The target is a bacterial L-threonylcarbamoyladenylate synthase.

Target sequence: MESIQQEVEEAVRTLRAGGLILYPTDTVWGIGCDAANAEAVARIYALKGSENKKAMLVLCASADMVVRYANRAPGIAFEVMELADKPLTLILPGASGLAENLIPEEGTLGVRIPDHEFCRRLLRAFGRPVVSTSANRSGEPAAATLADTARGIVEGVDFVVDPRFEGHPTRKPSSIVAFTEDGAVRIIRE

Starting binder sequence: MESEAIIVTAGSYQVVQLFGLLLLIDPKAGEWRVFKGYGEEFREAARSVPREVLEEILRFFEENADRSSVFREVASTVRRVLSE

Backbone model:
């Protein structure tokens, strides 16, 4: 039985070694890796069987971290990020310092700041963005719990976080909104 | 029952209802405001919006007033500003 601190330390060790983690978030369980590690990102695509590489988002610890990795994010996005009271992924311009195969041609980055104790500790301890994508093969629904997650996903990652740290997630994906550099808004997913 | 996310474009402005937030955006001027409602703060910001833009906003929200209380509240607020 490990404490949350010990669990976070093992997850961080896994990320720094270029490994994949399966971890709880404030929405659904996610597959994650160091967002700067292109080989790890490629492993996630392969694990999901993604024929069309849908953009994967990253989790950030804070708006300060977001600004470092989406460096042309407009001021309105920062304020929306701080005021939103439910999970919200923002697609922001100016992606920088992350794996090339994570960033689409238009140079945007999908980001979210999770309201989740394990995630908060993980992101602060790791100090860099962590990839987050639903824990399912492409075209299949995300499982609401670890117990319902496909065996192939569970066996394909390098570390599975103890479900004791799941908390009270929404159990459905976040909404997604895109901002342009000049602040215009587009709804991607409600 | 999830909140609808709505974008209305009027002239150069966007008025966006986004999951408990109301955004007033002028991308051409690089100006914007975010509100957690449609009270005095929104009303004050609306006073700086060109009158013809407010009239277009009002028309949209009045025509859709039966969709939710948000439409009715925005319409009410804009109508009050236009009457000033």
């Amino acid at each position: 039985m490990e404490s949350i601190q010990q669990e976070v330390e093992e997850a961080v060790r896994t990320l720094r070694a270029g490994g994949l983690i399966l971890y709880p978030t404030d929405t659904v369980w996610g597959i994650g890796c160091d967002a700067a590690n292109a080989e790890a990102v490629a492993r996630i695509y392969a694990l999901k069987g993604s024929e069309n590489k849908k953009a994967m988002l990253v989790l950030c610890a804070s708006a300060d971290m977001v600004v470092r990795y989406a460096n042309r994010a407009p001021g309105i996005a920062f304020e929306v990020m701080e005021l939103a009271d439910k999970p919200l992924t923002l697609i922001l311009p100016g992606a920088s310092g992350l794996a090339e195969n994570l960033i689409p041609e238009e140079g945007t980055l999908g980001v979210r700041i999770p309201d989740h104790e394990f995630c908060r500790r993980l992101l602060r301890a790791f100090g860099r963005p962590v990839v987050s994508t639903s824990a399912n093969r492409s075209g299949e629904p995300a499982a609401a719990t670890l117990a319902d997650t496909a065996r192939g996903i569970v066996e394909g990652v390098d570390f599975v976080v103890d479900p004791r740290f799941e908390g009270h997630p929404t159990r459905k994906p976040s909404s997604i909104v895109a901002f342009t550099e000049d602040g215009a808004v587009r709804i991607i997913r409600e | 029952m999830e909140s609808e996310a709505i974008i209305v474009t009027a002239g150069s402005y966007q008025v966006v209802q986004l999951f408990g937030l109301l955004l007033l955006i002028d991308p051409k001027a690089g100006e914007w405001r975010v509100f957690k409602g449609y009270g005095e703060e929104f009303r004050e910001a609306a006073r700086s919006v060109p009158r013809e833009v407010l009239e277009e906003i009002l028309r949209f929200f009045e025509e859709n007033a039966d969709r939710s209380s948000v439409f009715r509240e925005v319409a009410s607020t804009v109508r009050r500003v236009l009457s000033e």

All structures and outcomes here come from computed predictions, not from measurements.

What happens with L23F, which replaces a binder strand leucine resting against the target's I76, V80 and F179?

Prediction: The mutant ranks worse than the starting design, which remains the running best. It cannot be placed reliably on the target, perhaps because the ring crowds this hydrophobic patch.

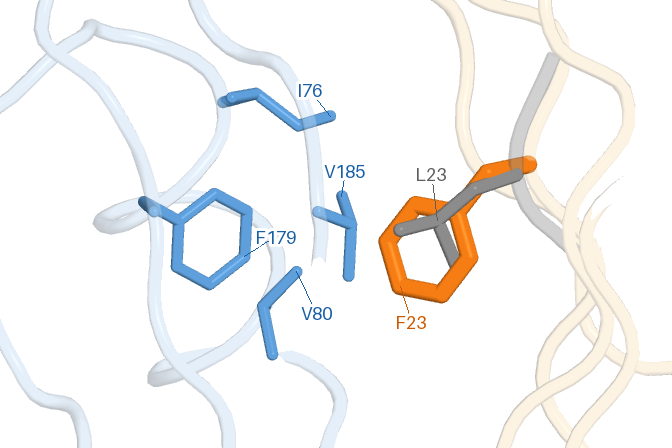
L23F is shown with target I76, V80, F179 and V185, the old side chain in gray, the new in orange and target residues in blue. Each close-up shows one of several predicted models, with close polar atoms joined by dashes; a bond that most other predictions lack is treated as absent in the text.

Does E2D, shortening an acidic binder loop residue that has no consistent target contact, make a difference?

Prediction: The rank is essentially unchanged, and the edit is not kept. Aspartate finds no steady partner either, although binder K36 now meets target L83.

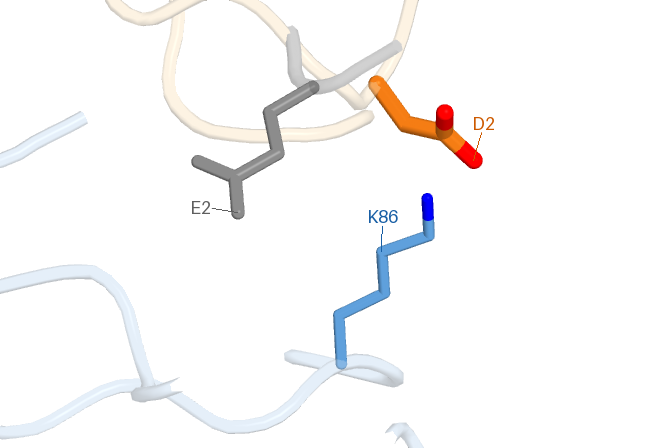
E2D is shown with target K86, the old binder superimposed on the new pose.

How does L23V fare, putting a smaller side chain where leucine meets target I76, V80 and F179?

Prediction: Predicted binding is weaker, and the binding mode is uncertain. Valine may be too short to fill the space, so leucine stays.

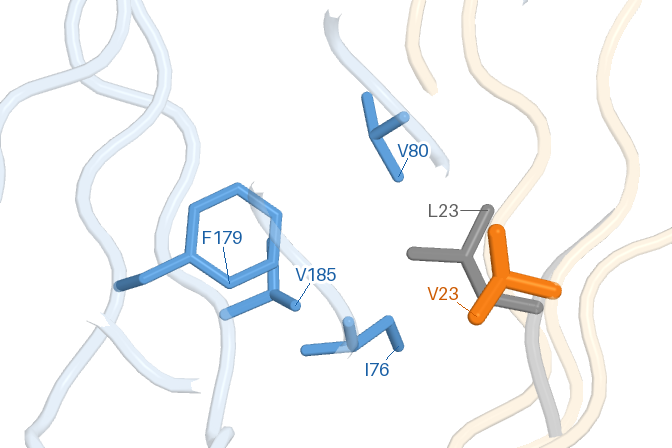
L23V is shown with target I76, V80, F179 and V185.

What about Q14N with K36G? Binder Q14 touches target A184 and hydrogen-bonds to the backbone of V185, while binder K36, in a loop, grazes target L83.

Prediction: The pair is computed to be unfavorable, with no dependable placement. Asparagine may fall short of the backbone, or glycine may loosen the loop, but their effects cannot be separated.

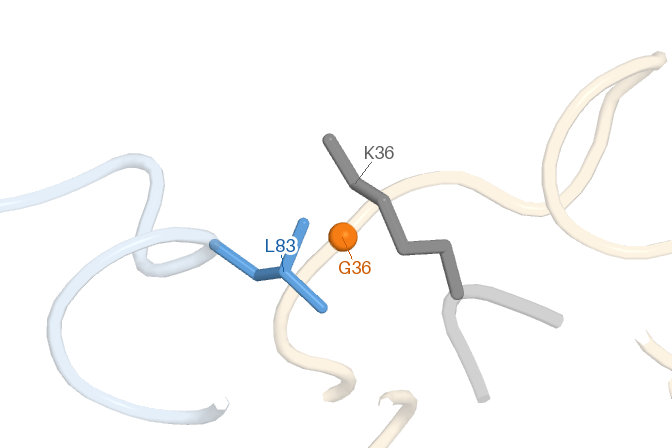
K36G is shown with target L83.

What does I6G do, removing a side chain in the binder's first strand that has no lasting target contact?

Prediction: This mutant ranks better and becomes the running best. Binder G6 only brushes target I187, but binder S3 gains a hydrogen bond to target E190, and binder E4 a salt bridge to target K86. Binder Q14 loses contact with target A184. Glycine's flexibility may let the neighboring loop reach its new partners.

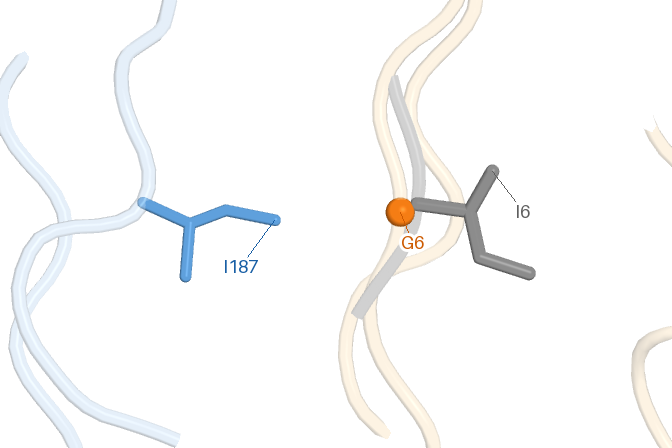
I6G is shown with target I187.

How does E4Q compare, neutralizing the binder glutamate that pairs with target K86?

Prediction: The predicted effect is negative. Glutamine still hydrogen-bonds to the lysine, but the salt bridge is gone, suggesting that the charge itself helps.

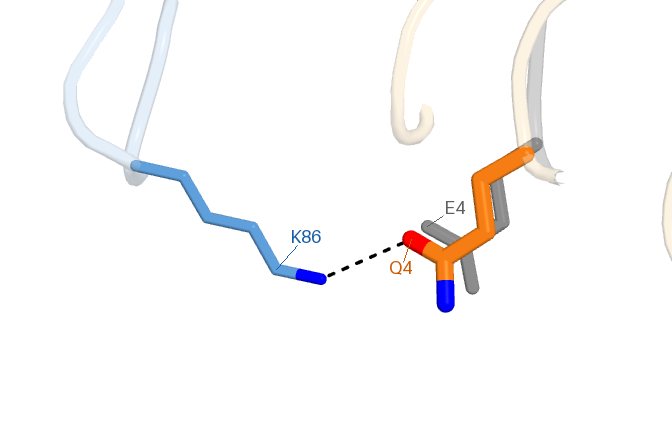
E4Q is shown with target K86.

What comes of combining F19R and L21Y? The binder's loop residue F19 lies against target L88, S175 and E190, and its strand residue L21 against target V80 and L83.

Prediction: The mutant ranks far worse and has no reliable docked position. Added charge or a bulky polar ring may suit these partly hydrophobic surroundings poorly, though neither edit can be singled out here.

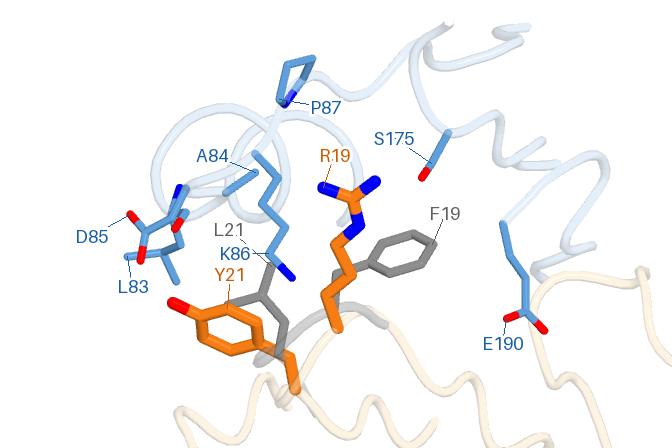
F19R and L21Y are overlaid on the earlier design's pose, with target L83, A84, D85, K86, P87, S175 and E190.

What is the effect of W32L, at a binder strand position covering G75 and I76 of the target helix?

Prediction: Predicted binding is much weaker, and the complex is poorly defined. Glycine leaves an open surface on the helix, which tryptophan's broad ring probably covers better than leucine can.

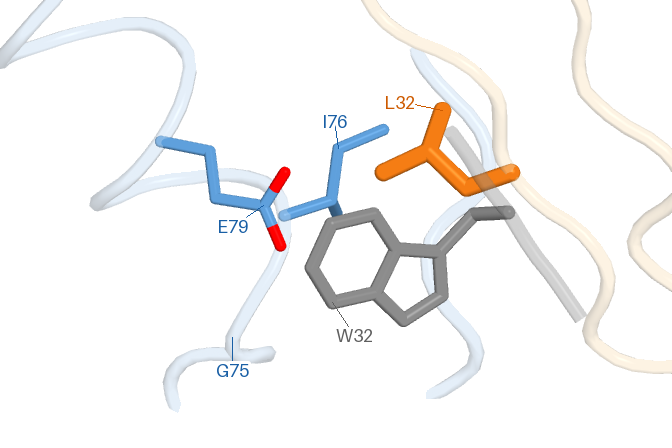
W32L is shown with target G75, I76 and E79.

How do L23W and I25Q fare together? Both sit on the binder's third strand, where the leucine contacts target I76, V80 and F179 and the isoleucine contacts I76.

Prediction: They are computed to be strongly unfavorable, leaving no trustworthy arrangement to inspect. Crowding by tryptophan and a polar amide on a nonpolar surface are both plausible causes.

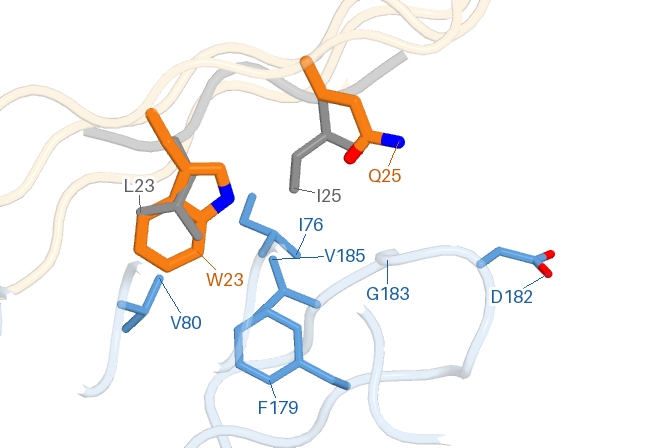
L23W and I25Q are shown with target I76, V80, F179, D182, G183 and V185.

What follows from K36A, trimming the binder lysine that forms a salt bridge with target D85 in the running best?

Prediction: The mutant ranks worse. Alanine makes no steady contact, and the bridge from binder E4 to target K86 also disappears. Charge pairing with this target loop appears to matter.

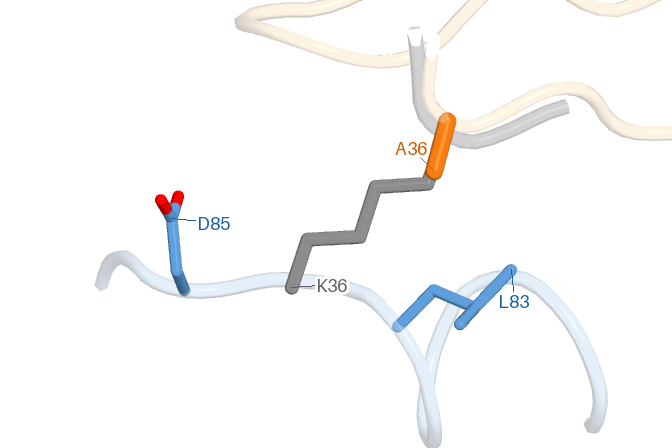
K36A is shown with target L83 and D85.

What if L23F is paired with I25T, changing the binder leucine beside target I76, V80 and F179 and the isoleucine beside I76?

Prediction: The predicted effect is negative, and the binder's placement is unresolved. This agrees with L23F alone, so threonine's share is unknown. The running best still carries only I6G.

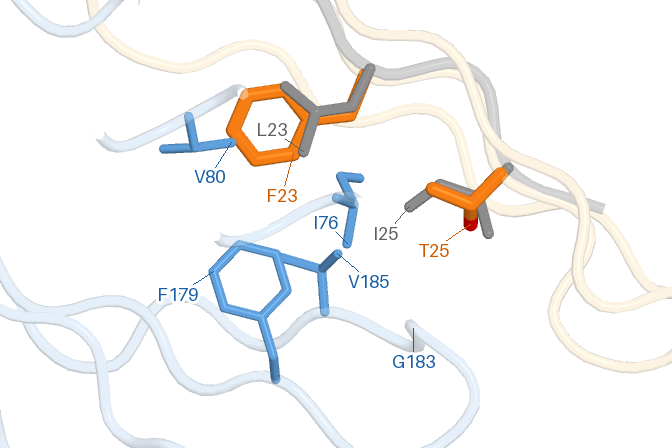
L23F and I25T are shown with target I76, V80, F179, G183 and V185.

Where does I7A with F19P rank? Binder I7 lies along target V185, R186 and I187, while binder F19 meets target L88, S175 and E190.

Prediction: It ranks far better, and both edits join the running best. Alanine lightly touches target I187, and proline settles against target K86 and S175. Binder V16 gains target I187, while binder L23 loses target F179. Proline may stabilize the turn between strands, and smaller side chains may ease the fit, but the credit belongs to the pair.

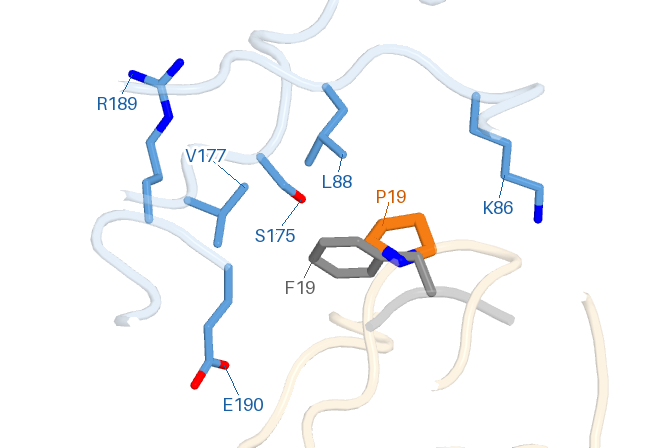
F19P is shown with target K86, L88, S175, V177, R189 and E190.

What do P19D and W32N do, replacing the binder proline against target K86 and S175 and the tryptophan over target G75 and I76?

Prediction: Predicted binding is weaker. Aspartate keeps target K86 and hydrogen-bonds to S175, while asparagine retains only I76. Binder L18 trades target I187 for S175, and binder V34 gains target I76. Binder L21 loses target V80, and binder R67 its salt bridge to target E190. Reduced helix coverage would fit the W32L result, though losing proline may also contribute.

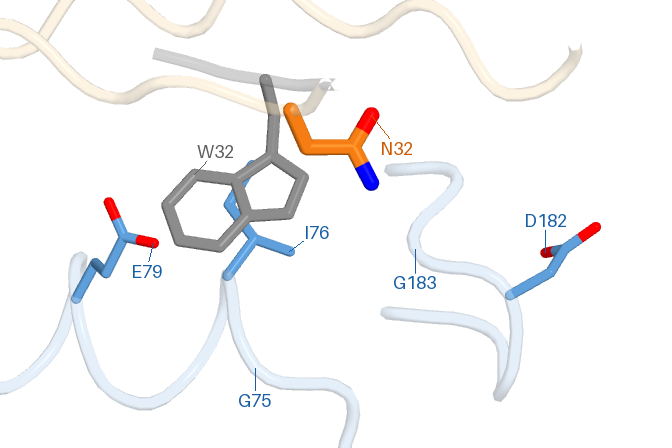
W32N is shown with target G75, I76, E79, D182 and G183.

Does P27L matter, at a binder loop position with no persistent target contact?

Prediction: The edit is computed to be strongly favorable and is carried forward. Leucine reaches target A184, plausibly extending the hydrophobic interface. Target I187 now meets binder A7 instead of V16 and L18. Binder L18 gains target V80, while binder K36 slips off target L83.

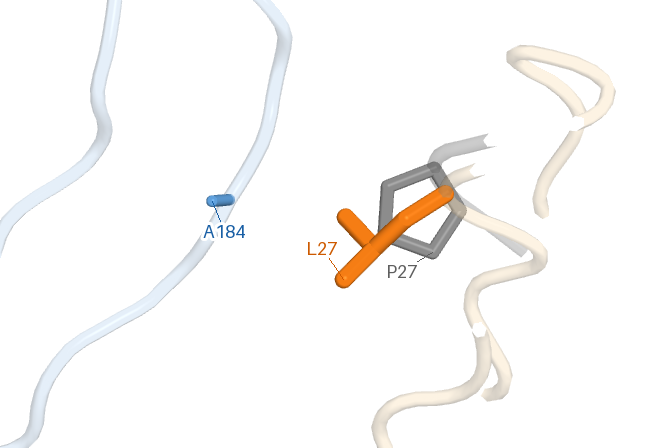
P27L is shown with target A184.

What changes with Q17I, where the glutamine in the binder's second strand only skims target I187?

Prediction: The predicted effect is about neutral, so glutamine stays. Isoleucine makes the same marginal contact, probably too little for its hydrophobicity to count.

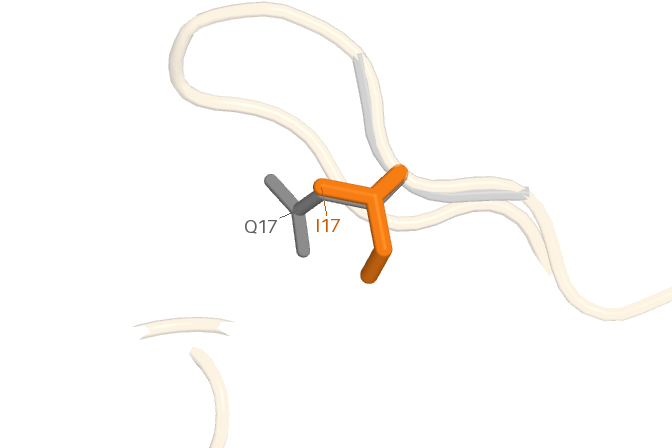
Q17I is shown with no target residue near enough to draw.

How does L21Y fare alone, replacing the binder leucine now nestled against target V80, L83 and A84?

Prediction: It ranks far worse. Tyrosine keeps V80 and L83 but loses A84. Binder L18 exchanges target V177 for I187, and binder P19 leaves target K86 and S175. The larger ring may push the adjacent turn away.

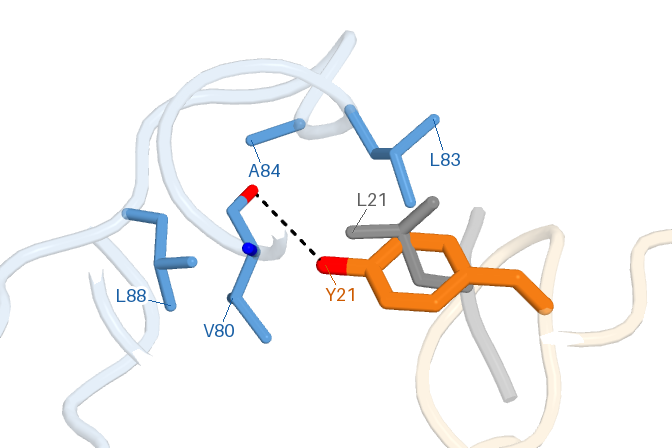
L21Y is shown with target V80, L83, A84 and L88.

The best design overall carries I6G, I7A, F19P and P27L. It ranks far better than the start, and its interface is predicted with confidence.

Final binder sequence: MESEAGAVTAGSYQVVQLPGLLLLIDLKAGEWRVFKGYGEEFREAARSVPREVLEEILRFFEENADRSSVFREVASTVRRVLSE

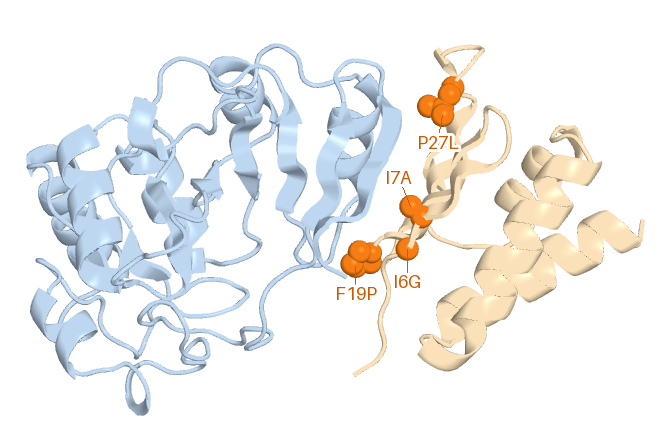
The final complex is shown with the target in pale blue, the binder in pale orange and side chains that differ from the start as orange spheres.

For this target, the predictions favor a hydrophobic sheet face with carefully sized side chains. Binder L21 and L23 meet the target helix around I76, V80 and L83, supported by binder L18, I25 and V34, while the broad ring of binder W32 covers target G75. Binder A7 and V16 lie against the target strand at I187 and V185, and binder Q14 hydrogen-bonds to its backbone. Also favored in the binder are glycine at 6, alanine at 7 together with proline at 19, and a leucine at 27 that reaches target A184.

At the edges, the modelled binder pairs K36 with target D85, and S3 and R67 with target E190. An acid at binder position 4 is preferred to glutamine where tested, although its salt bridge is not among the final contacts. The predictions argue against tyrosine at binder position 21, aromatic rings or valine at 23, shrinking W32, and trimming away the charge of K36.